# A nanobody against an actinomycete quinol monooxygenase

An arginine on a β-strand distinguishes this site on the target, a quinol monooxygenase from Actinomycetes. It begins a charged Arg-Glu-Arg-Arg stretch, which forms the site together with neighbouring helices and loops. All structures and binding effects described here are computed, not measured.

Target sequence: MATIVSATWIAIEGHEGTVAESLQSLVEATHAEPGNLVYEVYVDDAEPRVFRIFEKYVDDDAFQAHIDSPHFSEYGTLGAIPHLEGRERRTFRAL

Starting nanobody, numbered sequentially along the chain: QVQLQESGGGLVQPGGSLRLSCAASGLTGDPENDSWYRQAPGKERELVATTQYDKSITQYADSVKGRFTISRDNAKNTVSLQMNSLKPEDTAVYYCNLEVKEGNRYINYWGQGTQVTVSS

In silico complex, binder last:
Amino acid sequence: MATIVSATWIAIEGHEGTVAESLQSLVEATHAEPGNLVYEVYVDDAEPRVFRIFEKYVDDDAFQAHIDSPHFSEYGTLGAIPHLEGRERRTFRAL
Amino acid sequence: QVQLQESGGGLVQPGGSLRLSCAASGLTGDPENDSWYRQAPGKERELVATTQYDKSITQYADSVKGRFTISRDNAKNTVSLQMNSLKPEDTAVYYCNLEVKEGNRYINYWGQGTQVTVSS
Repeated sequence: MATIVSATWIAIEGHEGTVAESLQSLVEATHAEPGNLVYEVYVDDAEPRVFRIFEKYVDDDAFQAHIDSPHFSEYGTLGAIPHLEGRERRTFRAL
Repeated sequence: QVQLQESGGGLVQPGGSLRLSCAASGLTGDPENDSWYRQAPGKERELVATTQYDKSITQYADSVKGRFTISRDNAKNTVSLQMNSLKPEDTAVYYCNLEVKEGNRYINYWGQGTQVTVSS
């Protein structure tokens, strides 16, 4: 069954642009994954430091492949995460 | 709770080497990333090297690539940074960082820092 992920990344004040640029690259690369069905990033209208990431994968193995990918390492782990004051991730299954 | 202890800093001449170590204790969640950061006076803290827990993926800042090597000893819960061919530009306080997933949140733990000074 599909793996559904909701994540929140909160940029350090003044680092919003760096996080946004890294997330744009992550979006582009993630859409090329054969197991990714949805990868969308939203910025909070009132709080530009808050990014929400909505993800859907064909199964858990596809989600693990995303986390293990070179592009997640480059744009996520190295590009964005050092510029966050916090992040959260939840996983779901379709009802 | 999780505590990190750095060691191995000091004064070294240009071209020299140092090995930093970071020992973790009190782990209560799922480790995600082990990293070394550095901060020179008047500058923002910057990522130097990172390794994903239980993965072969490592990444380095361009300024240290080919000179620094991050490694992890899971049996000792220790991450190390081997620093070769040191330059004056590498002078900074070095901090180890462990990102741990605790429930749905990722919590960052920091060491106290160890001074590295590269001076002729």

In the starting model, the binder's CDR3 pairs backbone to backbone with the target strand, Y106 with R87 and N104 with R89, while its E99 forms a salt bridge with R87. From CDR2, K55 and Q59 reach the target's helical residues D68 and S73, and framework Y37 rests on the target's P82. Each candidate is built on the running best, initially this design, and all mutations are in the binder.

## 1. K55N and Y106R

The complex bearing K55N and Y106R is predicted to be looser than with the running best. No reliable binding arrangement emerges. N55 lacks the charge that paired with the target's D68, and R106 replaces a ring lying against the target's R87 and R89 with a cation they may repel.

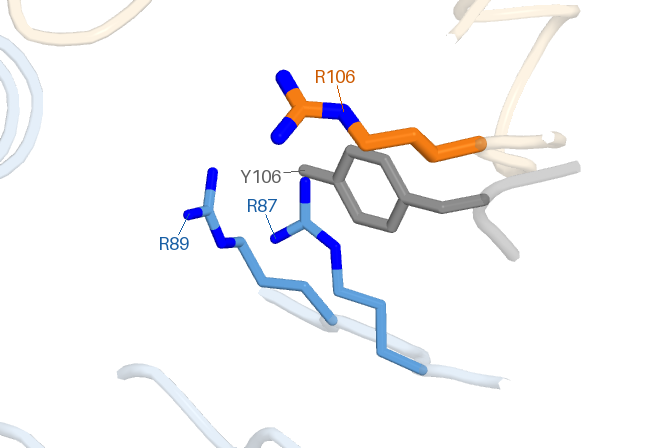
Y106R overlaid on the earlier pose near R87 and R89, with the old side chain gray, the new one orange and target residues blue. The close-ups each come from a single predicted structure, whose polar contacts are dashed; only those that persist from model to model count as bonds in the text.

## 2. N33H and N104K

With N33H and N104K, the binder is predicted to bind less avidly. Its placement becomes uncertain. N33, in CDR1, only grazed the target's T77 and R87, whereas N104 lay against R90, where a lysine could meet charge repulsion.

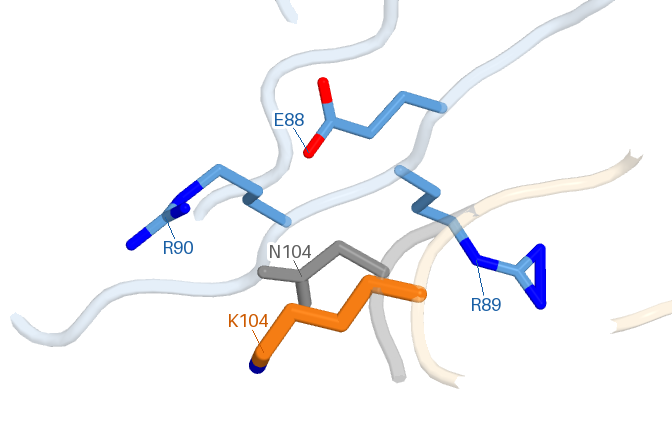
N104K beside the target's E88, R89 and R90.

## 3. R105Y and Y106R

Judged against the running best, R105Y with Y106R confers diminished predicted binding. The model finds no dependable pose. The pair removes an arginine from beside the target's acidic E88 and again puts one beside R87 and R89, plausibly a poor charge match on both sides.

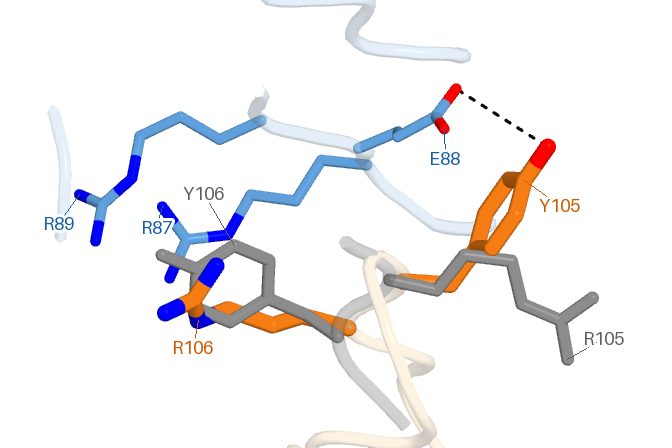
R105Y and Y106R at the target's R87, E88 and R89.

## 4. I57R and Y106F

Flag on I57R and Y106F: a large predicted affinity gain. In CDR2, I57 merely brushed the target's S73, but R57 rests on D68 and hydrogen-bonds to its backbone. F106 gives up the tyrosine's hydrogen bond to R89, keeps the backbone pairing with R87 and lies along R87, E88 and R89. The binder's L47, Q59 and K101 also gain packing against P82, S73 and R89, respectively. Neither mutation can be credited alone, and both enter the new running best.

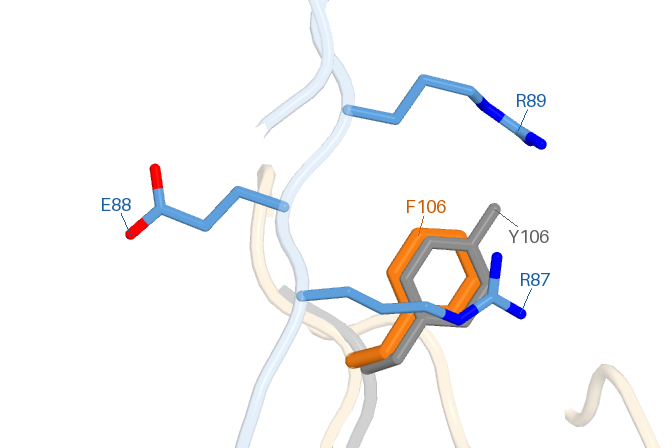
Y106F against the target's R87, E88 and R89.

## 5. E32Q and N33S

The complex bearing E32Q and N33S is expected to be looser than with the running best. Both CDR1 positions lose their faint contact with the target's arginines, and the binder's L47 and Q59 slip off L78 and S73. The charge of E32 may help even at a distance.

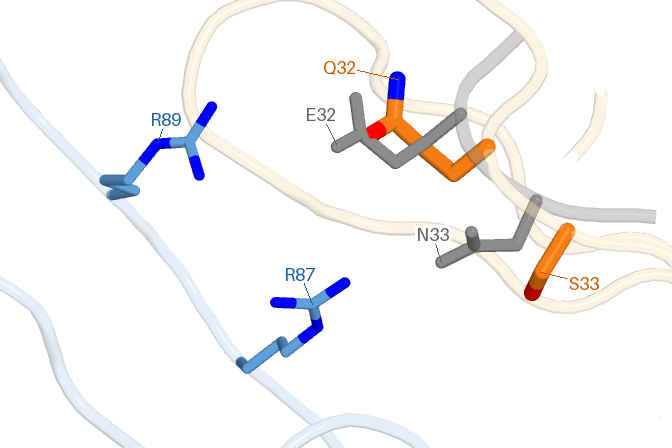
E32Q and N33S near the target's R87 and R89.

## 6. E99R and F106N

With E99R and F106N, the binder is expected to bind far less avidly. It has no credible pose. R99 reverses the charge that bridged to the target's R87, and the small, polar N106 offers no ring to lay along the strand.

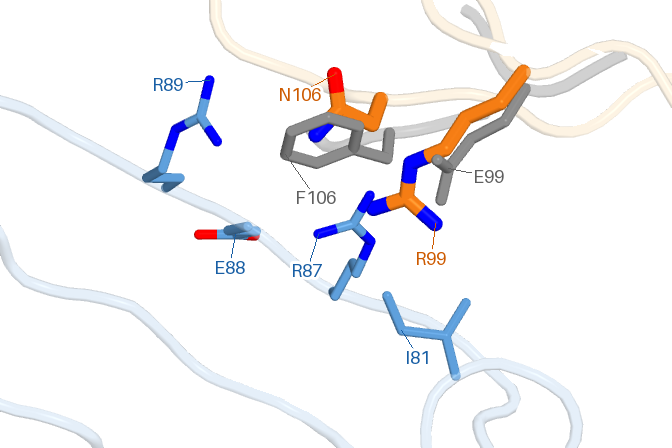
E99R and F106N overlaid on the earlier pose, with the target's I81, R87, E88 and R89.

## 7. R57Y and F106P

Judged against the running best, R57Y with F106P confers greatly diminished predicted binding. The complex cannot be modelled with confidence. Y57 removes the cation beside the target's D68, and proline lacks the backbone NH used in strand pairing, so it probably disrupts the link to R87.

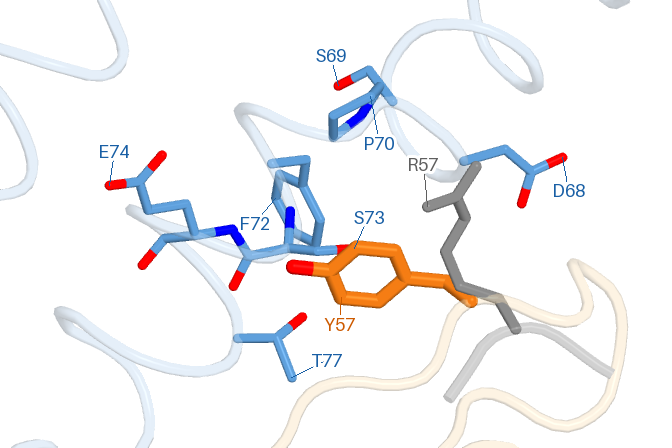
R57Y overlaid on the earlier pose, with target residues including D68, S73 and T77.

## 8. D34S and N108Q

Flag on D34S and N108Q: a predicted affinity loss. Neither original residue touches the target consistently, nor does S34, while Q108 just reaches I81 and L84. The binder's K101 loses its contact with R89, but the contacts offer little further explanation.

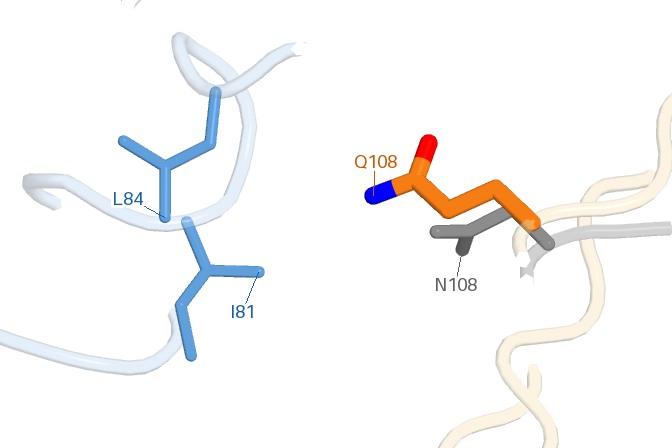
N108Q near the target's I81 and L84.

## 9. E32D and F106W

The complex bearing E32D and F106W is modelled as much looser than with the running best. The pose shifts, and W106 rests on the target's R89 without the backbone bond to R87. The shorter D32 falls out of contact, while the binder's L47, Q59 and K101 leave L78, S73 and R89. The indole may be too bulky to preserve the pairing.

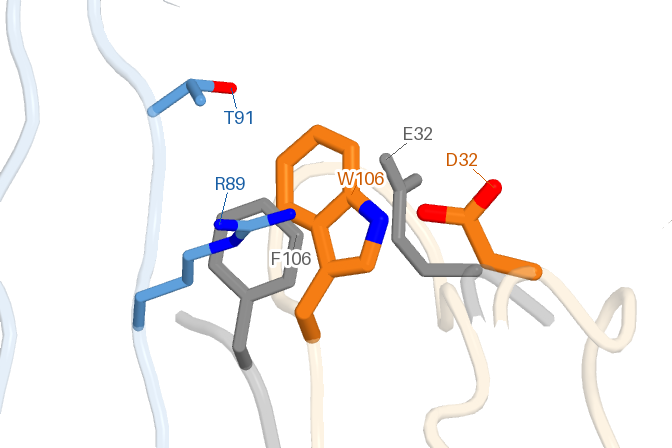
E32D and F106W near the target's R89 and T91, with the old binder overlaid on the new pose.

## 10. E32L and N33T

With E32L and N33T, the binder is predicted to bind far less avidly. L32 still skims the target's R87, and T33 skims T77, but the binder's Q59 and K101 lose their packing on S73 and R89. Losing an acid near the arginines may contribute, though such faint contacts hardly explain the size of the drop.

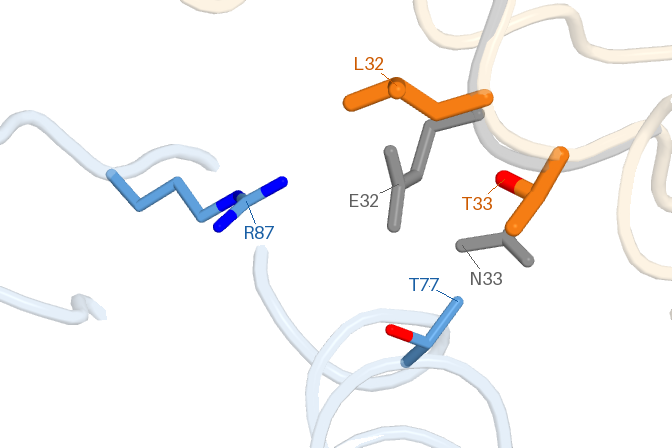
E32L and N33T near the target's T77 and R87, with the old binder overlaid on the new pose.

## 11. K101D and F106Y

Judged against the running best, K101D with F106Y confers greatly diminished predicted binding. No trustworthy pose remains. Although aspartate might seem suited to the target's R89, it lacks the long chain that K101 laid against it. The hydroxyl also returns at position 106, so the cause is unresolved.

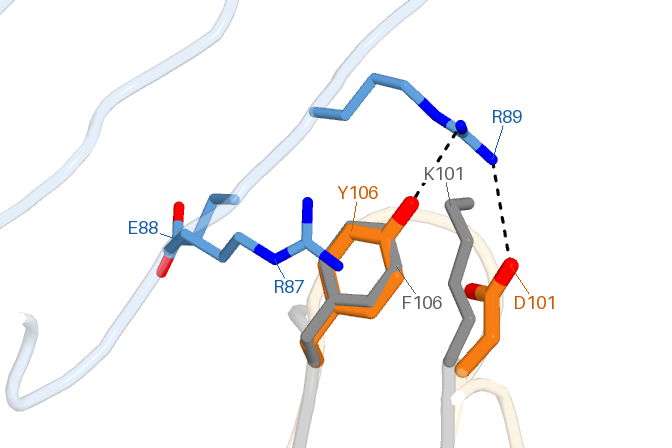
K101D and F106Y by the target's R87, E88 and R89.

## 12. K55S and N104Q

Flag on K55S and N104Q: essentially no change in predicted affinity. K55 by now only grazes the target's Q64 and D68, so serine forfeits little. Q104 preserves the backbone pairing with R89 and adds a hydrogen bond to R90, without net benefit. Neither mutation is carried forward.

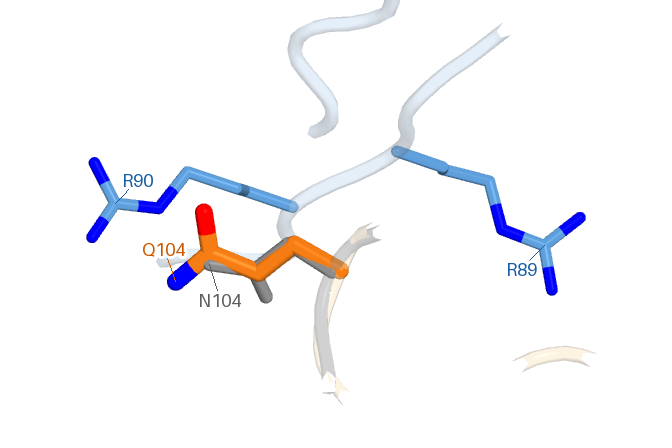
N104Q against the target's R89 and R90.

## 13. N104D and F106Y

The complex bearing N104D and F106Y is predicted to be much looser than with the running best. This is despite a new salt bridge from D104 to the target's R90 and intact backbone pairing. Y106 hydrogen-bonds to R89 but now packs only against R87, and the binder's K101 leaves R89. Packing along this strand may matter more than added polar bonds.

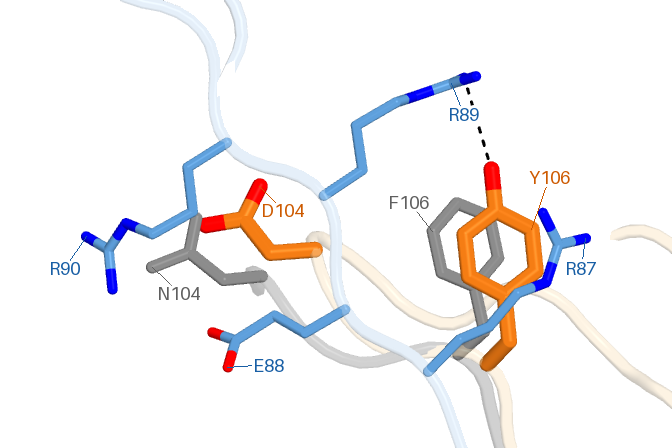
N104D and F106Y along the target's R87 to R90.

## 14. N33R and K101F

With N33R and K101F, the binder is predicted to bind more avidly. Position 33 trades a faint contact with the target's R87 for one with T77, and F101 touches R89 more lightly than the lysine did. These contacts do not explain the gain. Both mutations join the running best.

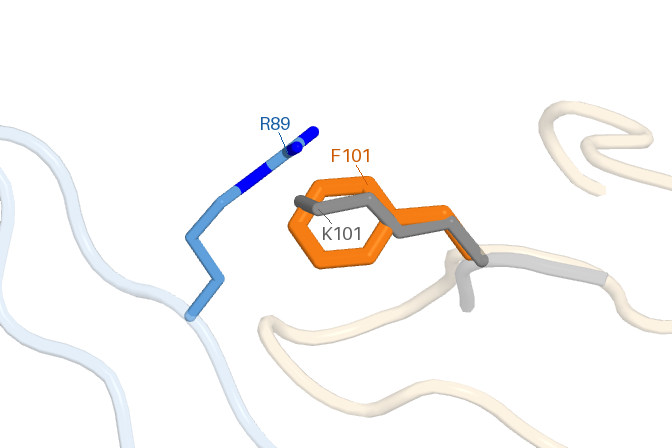
K101F beside the target's R89.

## 15. T50I and R105L

Judged against the running best, T50I with R105L confers diminished predicted binding. In CDR2, I50 turns a glancing contact with the target's T77 into packing against T77 and L78. L105 still meets E88, but without a complementary charge. Losses elsewhere may outweigh the new packing: the binder's E44, L47 and R57 lose their hydrogen bond to H15 and packing on P82 and D68, respectively, and its R33 approaches the like-charged R87.

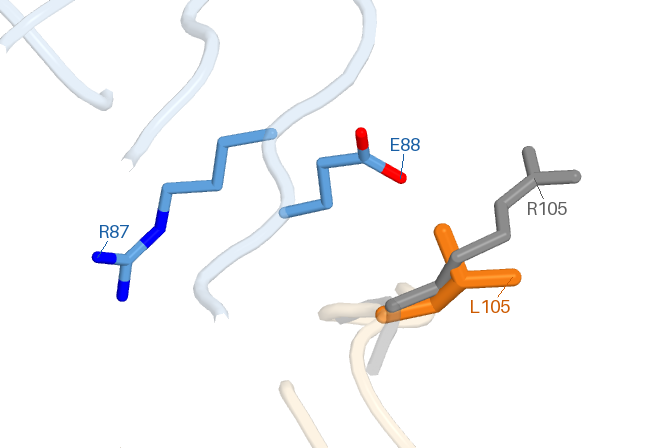
R105L near the target's R87 and E88.

## 16. T50W and E99D

Flag on T50W and E99D: a large predicted affinity loss. The binder cannot be placed reliably. Tryptophan may crowd the target's T77, and D99, though still acidic, may be too short to bridge to R87.

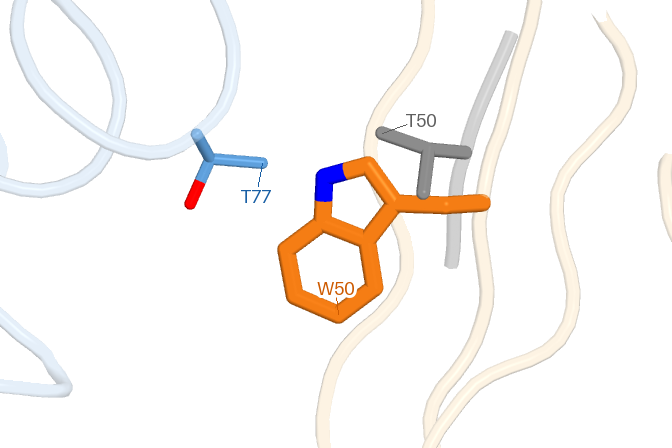
T50W beside the target's T77.

## 17. R33Y and K55G

The complex bearing R33Y and K55G is expected to be looser than with the running best. Y33 gains packing and a hydrogen bond at the target's T77, while G55 loses only a marginal contact with Q64. Glycine might loosen CDR2, but the contacts themselves do not account for the decline.

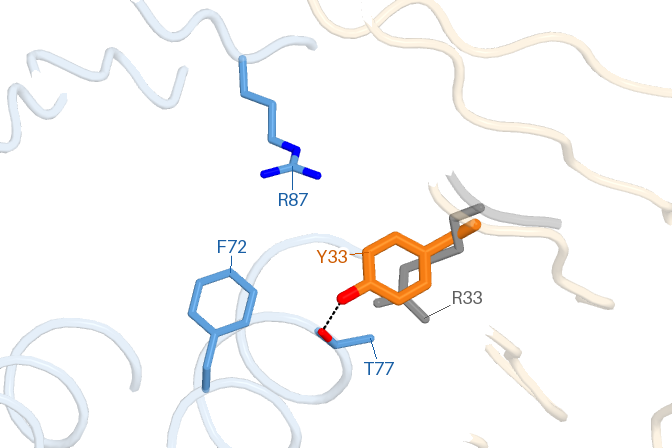
R33Y near the target's F72, T77 and R87.

## 18. N104G and F106M

With N104G and F106M, the binder is expected to bind far less avidly. No convincing pose is found. Both strand-pairing positions become more flexible, probably at a cost, and they lose the side chain against the target's R90 and the ring against R87 and R89.

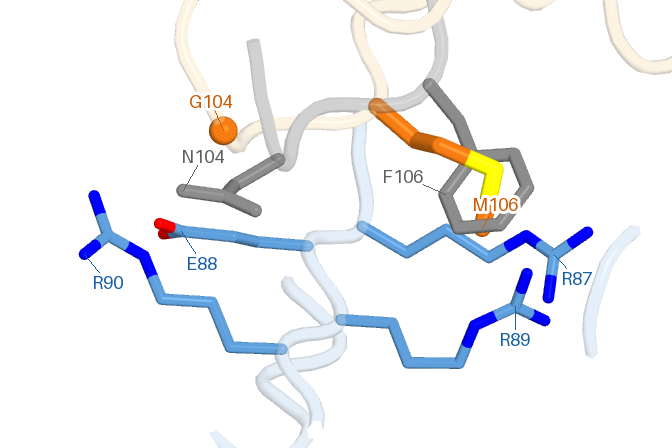
N104G and F106M along the target's R87 to R90.

## 19. E32L and E99M

Judged against the running best, E32L with E99M confers greatly diminished predicted binding. The pose is again undetermined. Both acids near the target's R87 become hydrophobic, which rules out the salt bridge from position 99.

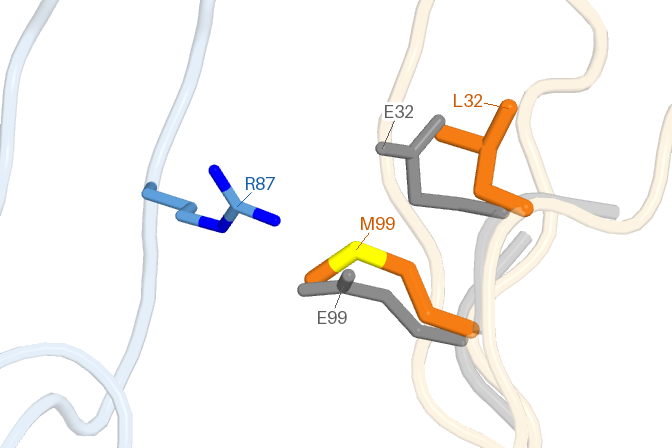
E32L and E99M overlaid on the earlier pose near the target's R87.

## What the target favors

The best design overall is candidate 14, which carries N33R, I57R, K101F and Y106F. It is predicted to bind far better than the starting nanobody, and its interface is modelled with moderate confidence.

Final sequence: QVQLQESGGGLVQPGGSLRLSCAASGLTGDPERDSWYRQAPGKERELVATTQYDKSRTQYADSVKGRFTISRDNAKNTVSLQMNSLKPEDTAVYYCNLEVFEGNRFINYWGQGTQVTVSS

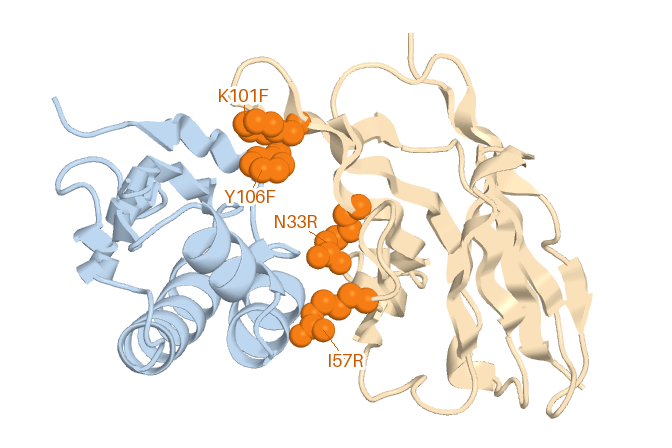
The final complex, with the target pale blue, the binder pale orange and side chains that differ from the start as orange spheres.

The predictions favor a CDR3 that pairs with the target's R87 to R90 strand. On the binder, that means phenylalanine at 106, a neutral amide at 104, arginine at 105 beside E88, and glutamate at 99 to bridge to R87. Away from the strand, they favor R57 against the target's D68, with Q59, L47 and Y37 covering S73, L78 and P82, and E44 bonding to H15. R33 and F101 are favored together for reasons that remain unclear.

Because mutations came in pairs, what to avoid is an inference: replacing E32 or E99, putting cations at 104 or 106, departing from F106, or adding bulk at 50. An extra hydrogen bond or salt bridge does not in itself promise tighter predicted binding.